# Recognizing a mixed surface on ribulose-phosphate 3-epimerase

A protein surface that mixes hydrocarbon with amides, hydroxyls and charges poses a problem of balance. Covering its nonpolar groups is generally favorable, but each polar group covered along with them loses water and needs a new partner. The site considered here, on ribulose-phosphate 3-epimerase from the Terrabacteria group, presents such a mixture across its helices and adjoining loops.

Target sequence: MQIAPSILSVLNKDLTSILNKVESSGIKYIHLDVMDNIFVPNKTFDDCLIKDLRKKSNLIFDTHLMIEKPELFVENYIDAGSDIITFHLEATTSPNFVIETIHRANKKVGISIKPKTPVEELIPYLNDVDLVLIMSVEPGFGGQAFMADMLEKVKWLKKYQKENNKNFLIEIDGGINQTNYNLCKKVGCDIVVIGTYFFKDDNYEKTIKELEQYENNNCC

The starting design is a 64-residue minibinder that meets the target with its second and third helices.

Starting sequence: MSPEEVKRMLEELEKASKTLPLAEYYELARKALKEAKERGGKLEGFIEHGKIYNKKMEEEKAKR

Folding the sequences together gives this model.
Amino acid sequence: MQIAPSILSVLNKDLTSILNKVESSGIKYIHLDVMDNIFVPNKTFDDCLIKDLRKKSNLIFDTHLMIEKPELFVENYIDAGSDIITFHLEATTSPNFVIETIHRANKKVGISIKPKTPVEELIPYLNDVDLVLIMSVEPGFGGQAFMADMLEKVKWLKKYQKENNKNFLIEIDGGINQTNYNLCKKVGCDIVVIGTYFFKDDNYEKTIKELEQYENNNCC
Amino acid sequence: MSPEEVKRMLEELEKASKTLPLAEYYELARKALKEAKERGGKLEGFIEHGKIYNKKMEEEKAKR
């Protein structure tokens, strides 16, 4: 299981220094939460920031679009240099158009659902996507507690992958800390998004070890 | 880009949706959207062409 740190809680800091330190700690992904204040009740950044960060980092840019009508804007994030571009199913009437745009550009496509959206709504798209992002909090709000019932969606996806011979990545985002990290790994998550807990201090290697050591204590 | 120019682009896309193979229709819609964005044109009309493409792709998937 890989960690994708979210810079949402550190947007006011020196992002170049942060991304370099994340990379030096052995992490491969950086999670970029784009919010438009329409699909979610907050605004963060757009493709302009991502383009600037791309010039300064070799990390895999795991871009999470919490924007309305992503079909109009997704090419901007492709051009900015995102590697994985995840859109919300609830944000578009045209998921196949979004998927086609990302794939024609030789990028990876992710699809996400909010906590209340049934995982079965993804069935028409599971043969076409490279990643599924399960939200374990309501998107757009900080400080929310992890919704453990969202792990049933991960179990359902693992069963779907086995029955249909699919190998898309399964990512989970929201409220991740030492108490639920190991559970996410056990149910079959490939990527875990960690924000505030990861950036609680500037010793990222120590934080990674804390998460891994807690896993050993919970091993059968 | 003027409202009249956007209207002409959308009219061309309407014709293409009825006459071109799905892959060529997609590429024409993508290029038109990109041009409108670059030239400051209104984008709302392109939502309809995303819907048309999406429906046609779902129909193609259902035939498999």
């Amino acid at each position: 299981m890989q960690i994708a740190p979210s810079i949402l809680s550190v947007l006011n800091k020196d992002l170049t220094s942060i991304l370099n330190k994340v990379e030096s700690s052995g992490i491969k992904y950086i999670h970029l939460d784009v919010m438009d204040n329409i699909f979610v009740p907050n605004k963060t950044f757009d493709d302009c920031l991502i383009k600037d960060l791309r010039k300064k980092s070799n990390l895999i840019f795991d871009t999470h679009l919490m924007i309305e009508k992503p079909e109009l804007f997704v090419e901007n994030y492709i051009d900015a240099g995102s590697d994985i571009i995840t859109f919300h199913l609830e944000a578009t009437t045209s998921p196949n158009f979004v998927i086609e745009t990302i794939h024609r550009a030789n990028k990876k496509v992710g699809i996400s659902i909010k906590p209340k959206t049934p995982v079965e709504e993804l069935i028409p798209y599971l043969n076409d996507v490279d990643l599924v992002l399960i939200m374990s909090v309501e998107p757009g709000f900080g400080g929310q507690a992890f919704m453990a019932d969202m792990l049933e969606k991960v179990k359902w996806l693992k069963k779907y992958q086995k029955e249909n011979n699919k190998n898309f990545l399964i990512e989970i985002d929201g409220g991740i800390n030492q108490t639920n990290y190991n559970l996410c790994k056990k149910v079959g998550c490939d990527i875990v998004v960690i924000g505030t807990y990861f950036f609680k201090d500037d010793n990222y290697e120590k934080t990674i070890k804390e998460l891994e050591q807690y896993e050993n204590n919970n091993c059968c | 880009m003027s409202p009249e120019e956007v209207k002409r682009m959308l009219e061309e896309l309407e014709k293409a949706s009825k006459t071109l193979p799905l892959a060529e229709y997609y590429e024409l819609a993508r290029k038109a959207l990109k041009e409108a964005k670059e030239r400051g044109g209104k984008l709302e009309g392109f939502i309809e062409h995303g819907k048309i493409y999406n429906k046609k792709m779902e129909e193609e998937k259902a035939k498999r």

All structures and effects on binding described here are computed, and none has been tested by experiment. Each candidate carries one mutation of the running best and is compared with it.

## The edges of the interface

The first candidate carries A23S in helix 2, where the binder's alanine forms a backbone hydrogen bond with target R104. Predicted affinity is higher, and the mutation enters the running best. The serine keeps the backbone bond and adds one from its side chain to the same arginine. A small hydroxyl probably suits this spot because it engages a donor that is already close by.

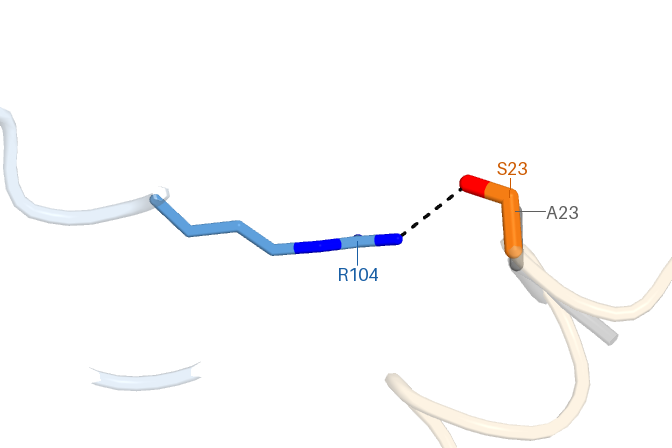
A23S beside target R104, with the old side chain in gray, the new one in orange and target residues in blue. Dashes in these pictures mark polar contacts in a single prediction; the discussion ignores those that don't recur across predictions.

In helix 3, E58L replaces a binder glutamate that only grazes target N96 and Y125. The candidate comes out far behind in the prediction. No reliable bound arrangement emerges, and the glutamate's sparse contacts do not explain so large a loss.

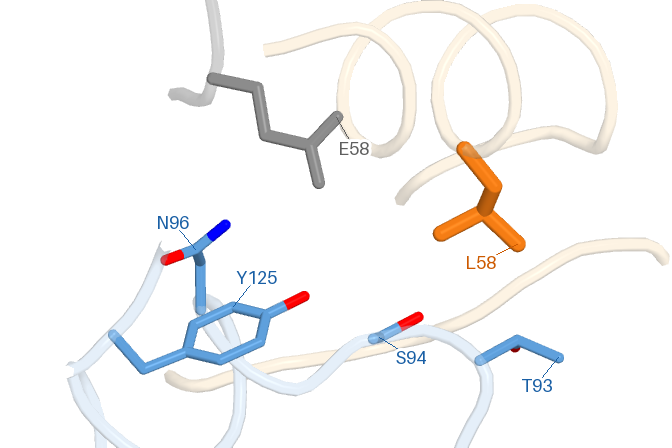
E58L overlaid on the earlier design's pose, with target T93, S94, N96 and Y125.

## Around the target's F97

Binder L33, in helix 2, rests against target L72 and F97, and L33A shortens it to a methyl group. Predicted affinity is much lower. The alanine makes no lasting contact with the target, although binder I47 now reaches target K69 and the backbone of binder G50 bonds to target S94. These gains apparently cannot replace a leucine that spans two hydrophobic side chains.

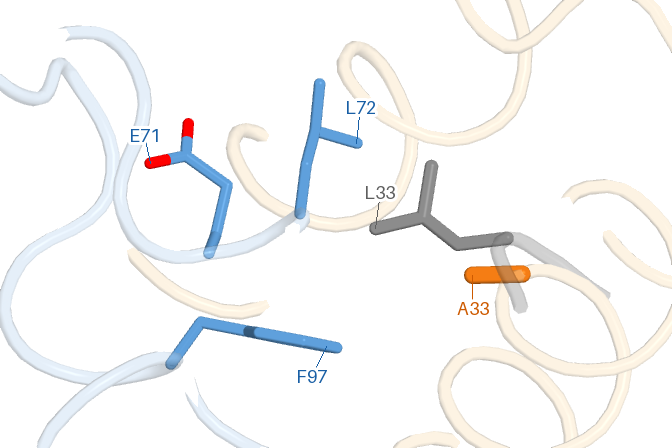
L33A with target E71, L72 and F97.

One turn away, A29I enlarges a binder alanine that just brushes target F97. Predicted affinity is essentially unchanged, and the running best keeps alanine. The isoleucine does lie against F97, and binder G50 gains a backbone hydrogen bond to target S94. However, binder S23 loses its side-chain bond to target R104, binder Y26 its bond to the backbone of target T101, and binder L33 its contact with target L72. The gains and losses seem to cancel.

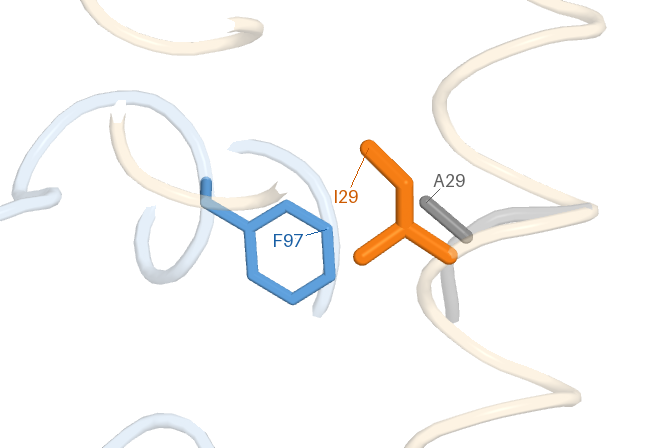
A29I next to target F97.

The mutation Y53K puts a flexible cation in helix 3, where the binder's tyrosine lies across target N96, F97 and E100. In the prediction, this candidate falls far behind, and its position on the target is uncertain. Lysine could in principle pair with E100, but the broad face of the ring probably matters more than a complementary charge.

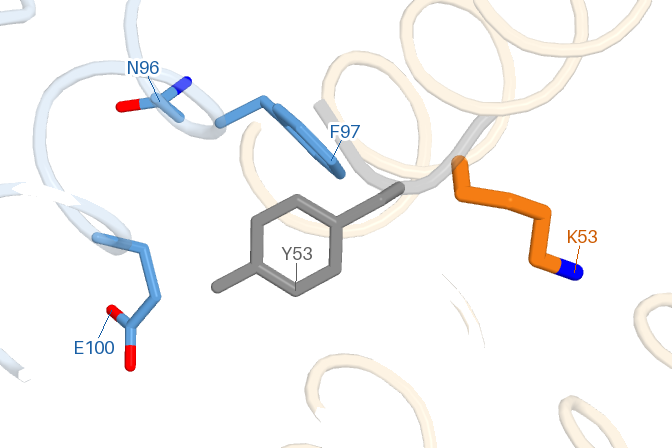
Y53K superimposed on the earlier design's pose, with target N96, F97 and E100.

Back in helix 2, Y26F removes the hydroxyl from a binder tyrosine that touches target F97, E100, T101 and R104 and hydrogen-bonds to both the backbone and side chain of T101. The candidate comes out ahead in the prediction, so Y26F joins A23S in the running best. Phenylalanine meets the same target residues without those hydrogen bonds. A plausible reading is that they did not repay the cost of taking the hydroxyl out of water.

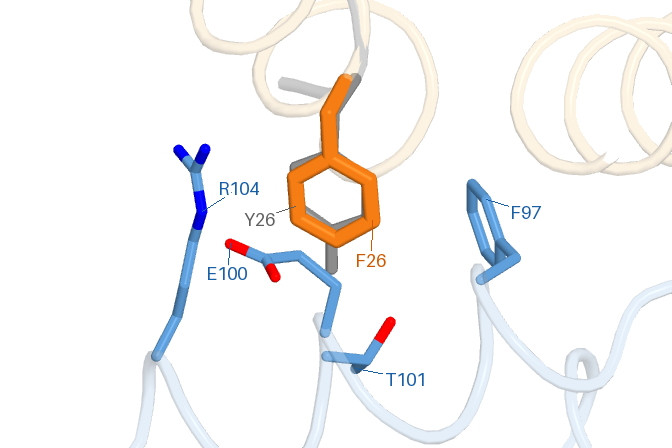
Y26F among target F97, E100, T101 and R104.

## Helix 3 and the target's loops

Binder N54 sits against target S94 and N96 and hydrogen-bonds to the backbone and side chain of N96. N54L substitutes a hydrocarbon of similar size. Predicted affinity is far lower, and the complex cannot be modeled with confidence. Leucine can neither donate nor accept a side-chain hydrogen bond, so it probably leaves the polar groups of N96 without a partner.

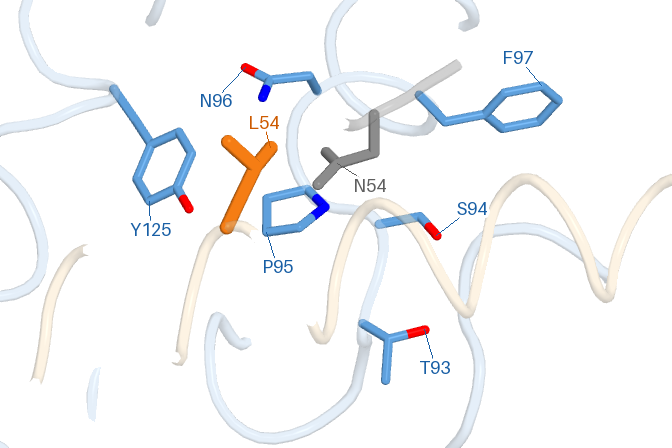
N54L overlaid on the earlier design's pose, with target T93, S94, P95, N96, F97 and Y125.

Near the end of helix 3, K61F replaces a binder lysine that hydrogen-bonds to target N96 and the backbone of target P124 and forms a salt bridge with target D128. This candidate comes out behind in the prediction. The ring leans on P124 but keeps none of the polar interactions, and that nonpolar contact appears to be only partial compensation.

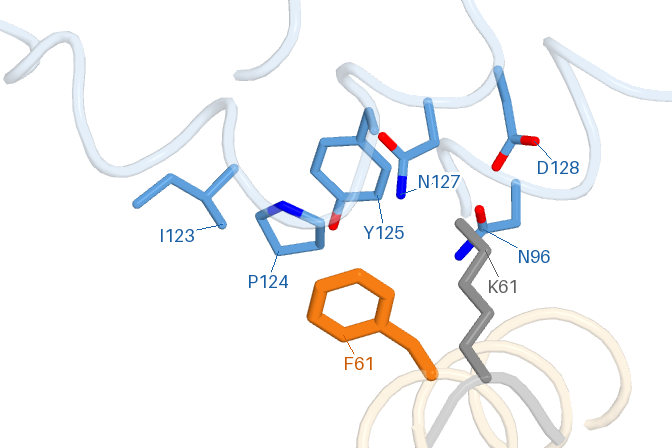
K61F with target N96, I123, P124, Y125, N127 and D128.

With E58W, a large indole takes the place of the binder glutamate that skims target N96 and Y125. The result is a much lower predicted affinity, with no dependable placement of the binder. The contacts again offer no explanation. Since leucine and tryptophan fare alike, the glutamate's charge or polarity may support the helix or its orientation.

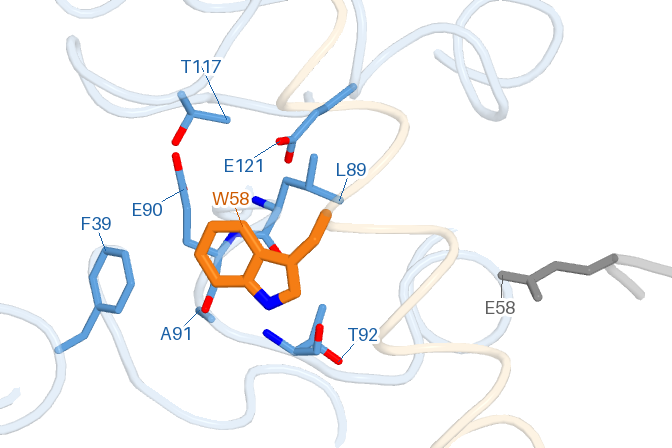
E58W laid onto the earlier design's pose, with target F39, L89, E90, A91, T92, T117 and E121.

K61D shortens the binder side chain that links target N96, P124 and D128, and reverses its charge. The prediction puts this candidate far behind. The binder shifts on the target, and the aspartate finds no persistent partner. It is probably too short to reach the lysine's partners and may be repelled by D128, which would fit a larger loss than with neutral phenylalanine.

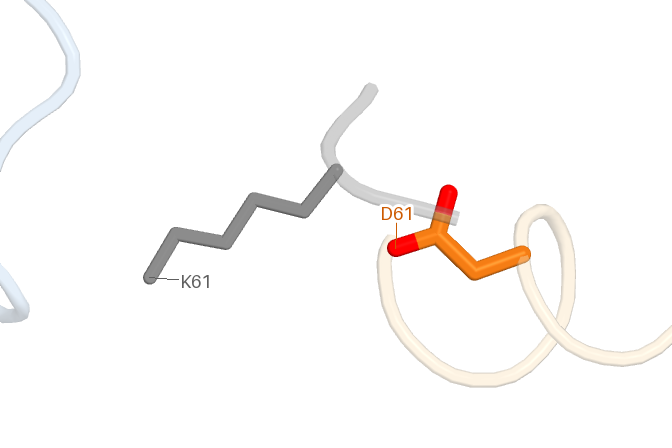
K61D with the old binder laid onto the new pose, and no target residue near enough to be drawn.

## From the target's L72 across to N96

The mutation L33K places a charged tip on the binder side chain that contacts target L72 and F97. Predicted affinity is much lower, and modeling yields no trustworthy complex. Together with L33A, this suggests that the position needs both bulk and nonpolar character: alanine lacks the reach, while lysine brings a charge that is costly to bury.

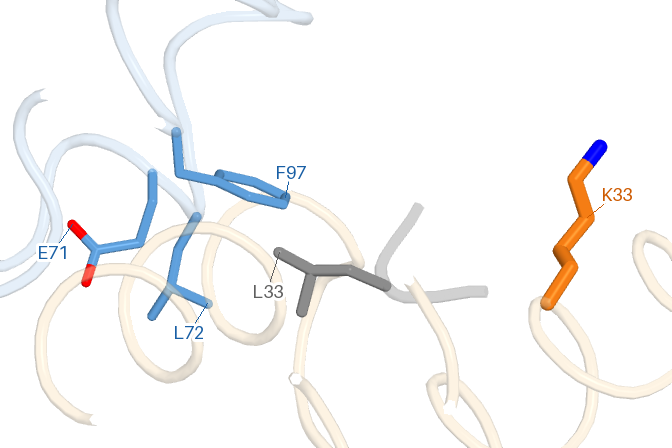
L33K superimposed on the earlier design's pose, with target E71, L72 and F97.

Binder L43 meets target L72 from helix 3, and L43A trims it back. The candidate comes out behind in the prediction. Alanine scarcely reaches L72, binder L33 also loses touch with that residue, and binder K51 loses its backbone hydrogen bond to target S94. The leucine therefore seems to help seat its neighbors as well as making its own contact.

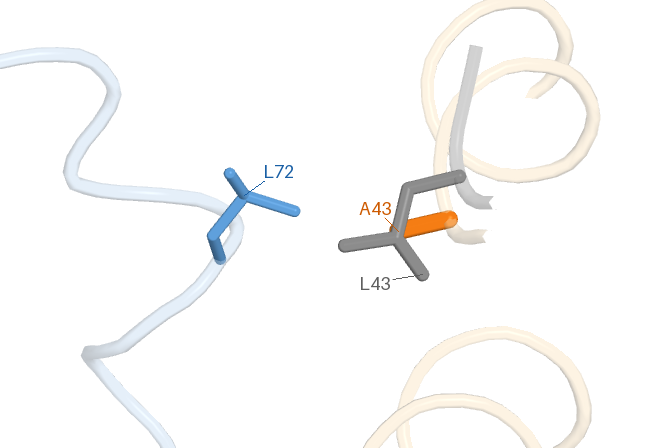
L43A beside target L72.

N54H puts an imidazole in place of the binder amide that lies against target S94 and hydrogen-bonds to target N96. Predicted affinity is far lower, with the bound geometry left unresolved. Histidine can form hydrogen bonds, so polarity alone appears insufficient. Read alongside N54L, the result points to a need for the amide's particular size and spacing of donor and acceptor.

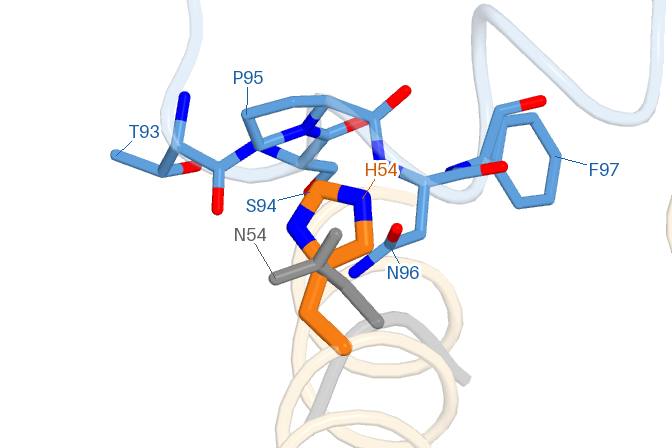
N54H overlaid on the earlier design's pose, with target T93, S94, P95, N96 and F97.

In helix 3, I47V removes one carbon from a binder isoleucine in contact with target L72. The candidate is about level with the running best in the prediction, and isoleucine stays. Valine still touches L72, which suggests that the extra carbon contributes little.

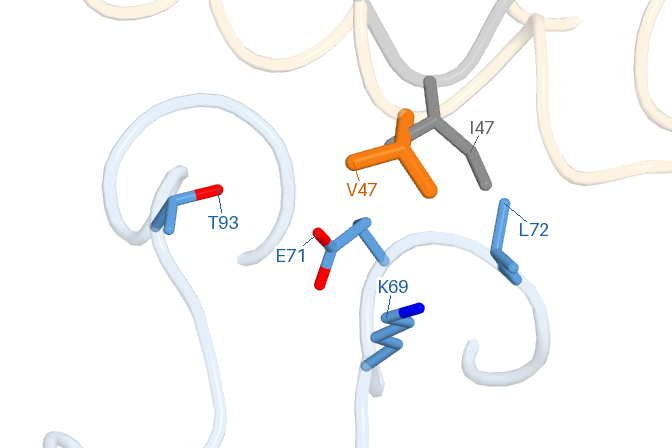
I47V with target K69, E71, L72 and T93.

## Beside the target's T101 and R104

F26S exchanges the binder ring that covers target F97, E100, T101 and R104 for a small polar side chain. This candidate comes out far behind in the prediction. The serine hydrogen-bonds to R104, and binder E27 gains close contact with that arginine, but the ring's contacts are gone. Binder S23 also loses its side-chain bond to R104, and binder K34 its salt bridge with target E75. The loss of buried nonpolar surface is the likely main cause.

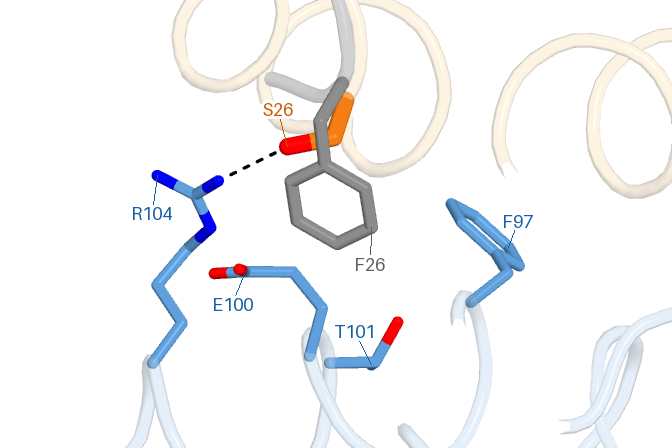
F26S among target F97, E100, T101 and R104.

F26W sets a larger ring where the binder's phenylalanine meets target F97, E100, T101 and R104. Predicted affinity is lower. Tryptophan retains those contacts and adds a hydrogen bond to T101, but R104 loses its hydrogen bonds with binder S23 and its salt bridge with binder E27. The extra bulk probably disturbs the polar network around the arginine.

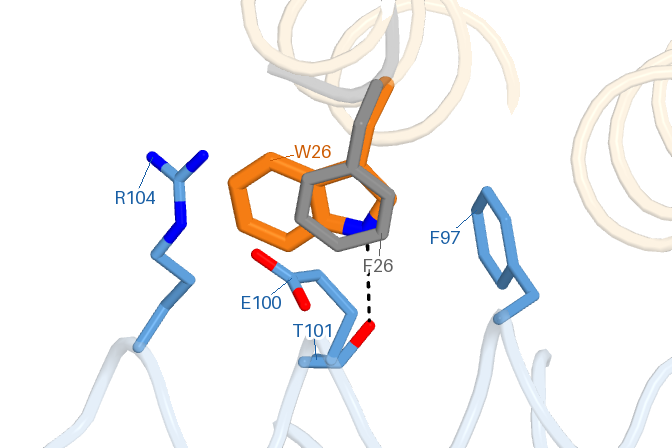
F26W with target F97, E100, T101 and R104.

## The interface as a whole

The best design overall carries A23S and Y26F, and its predicted affinity is higher than that of the starting design.

Final sequence: MSPEEVKRMLEELEKASKTLPLSEYFELARKALKEAKERGGKLEGFIEHGKIYNKKMEEEKAKR

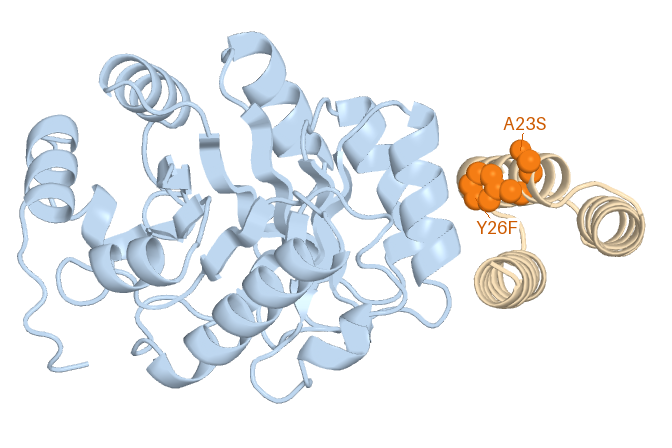
The final complex, with the target in pale blue, the binder in pale orange and the side chains changed by A23S and Y26F as orange spheres.

The predictions favor a binder that covers the target's L72 and F97 with well-fitted hydrophobic side chains. On the binder, this means leucine at 33 and 43, tyrosine rather than lysine at 53, and phenylalanine at 26, where it is preferred to tyrosine, tryptophan and especially serine. Position 47 accepts isoleucine or valine, and enlarging alanine 29 to isoleucine brings no net gain.

Around this center, the predictions favor closely matched polar groups: binder S23 for target R104, binder N54 for the backbone and side chain of target N96, and binder K61 for target N96, P124 and D128. They also favor keeping binder E58 over a hydrophobic replacement, despite its slight contact. The changes to avoid are shrinking the interface leucines, putting a positive charge against the nonpolar patch, crowding R104, replacing the amide at 54, and removing or reversing the charge at 61.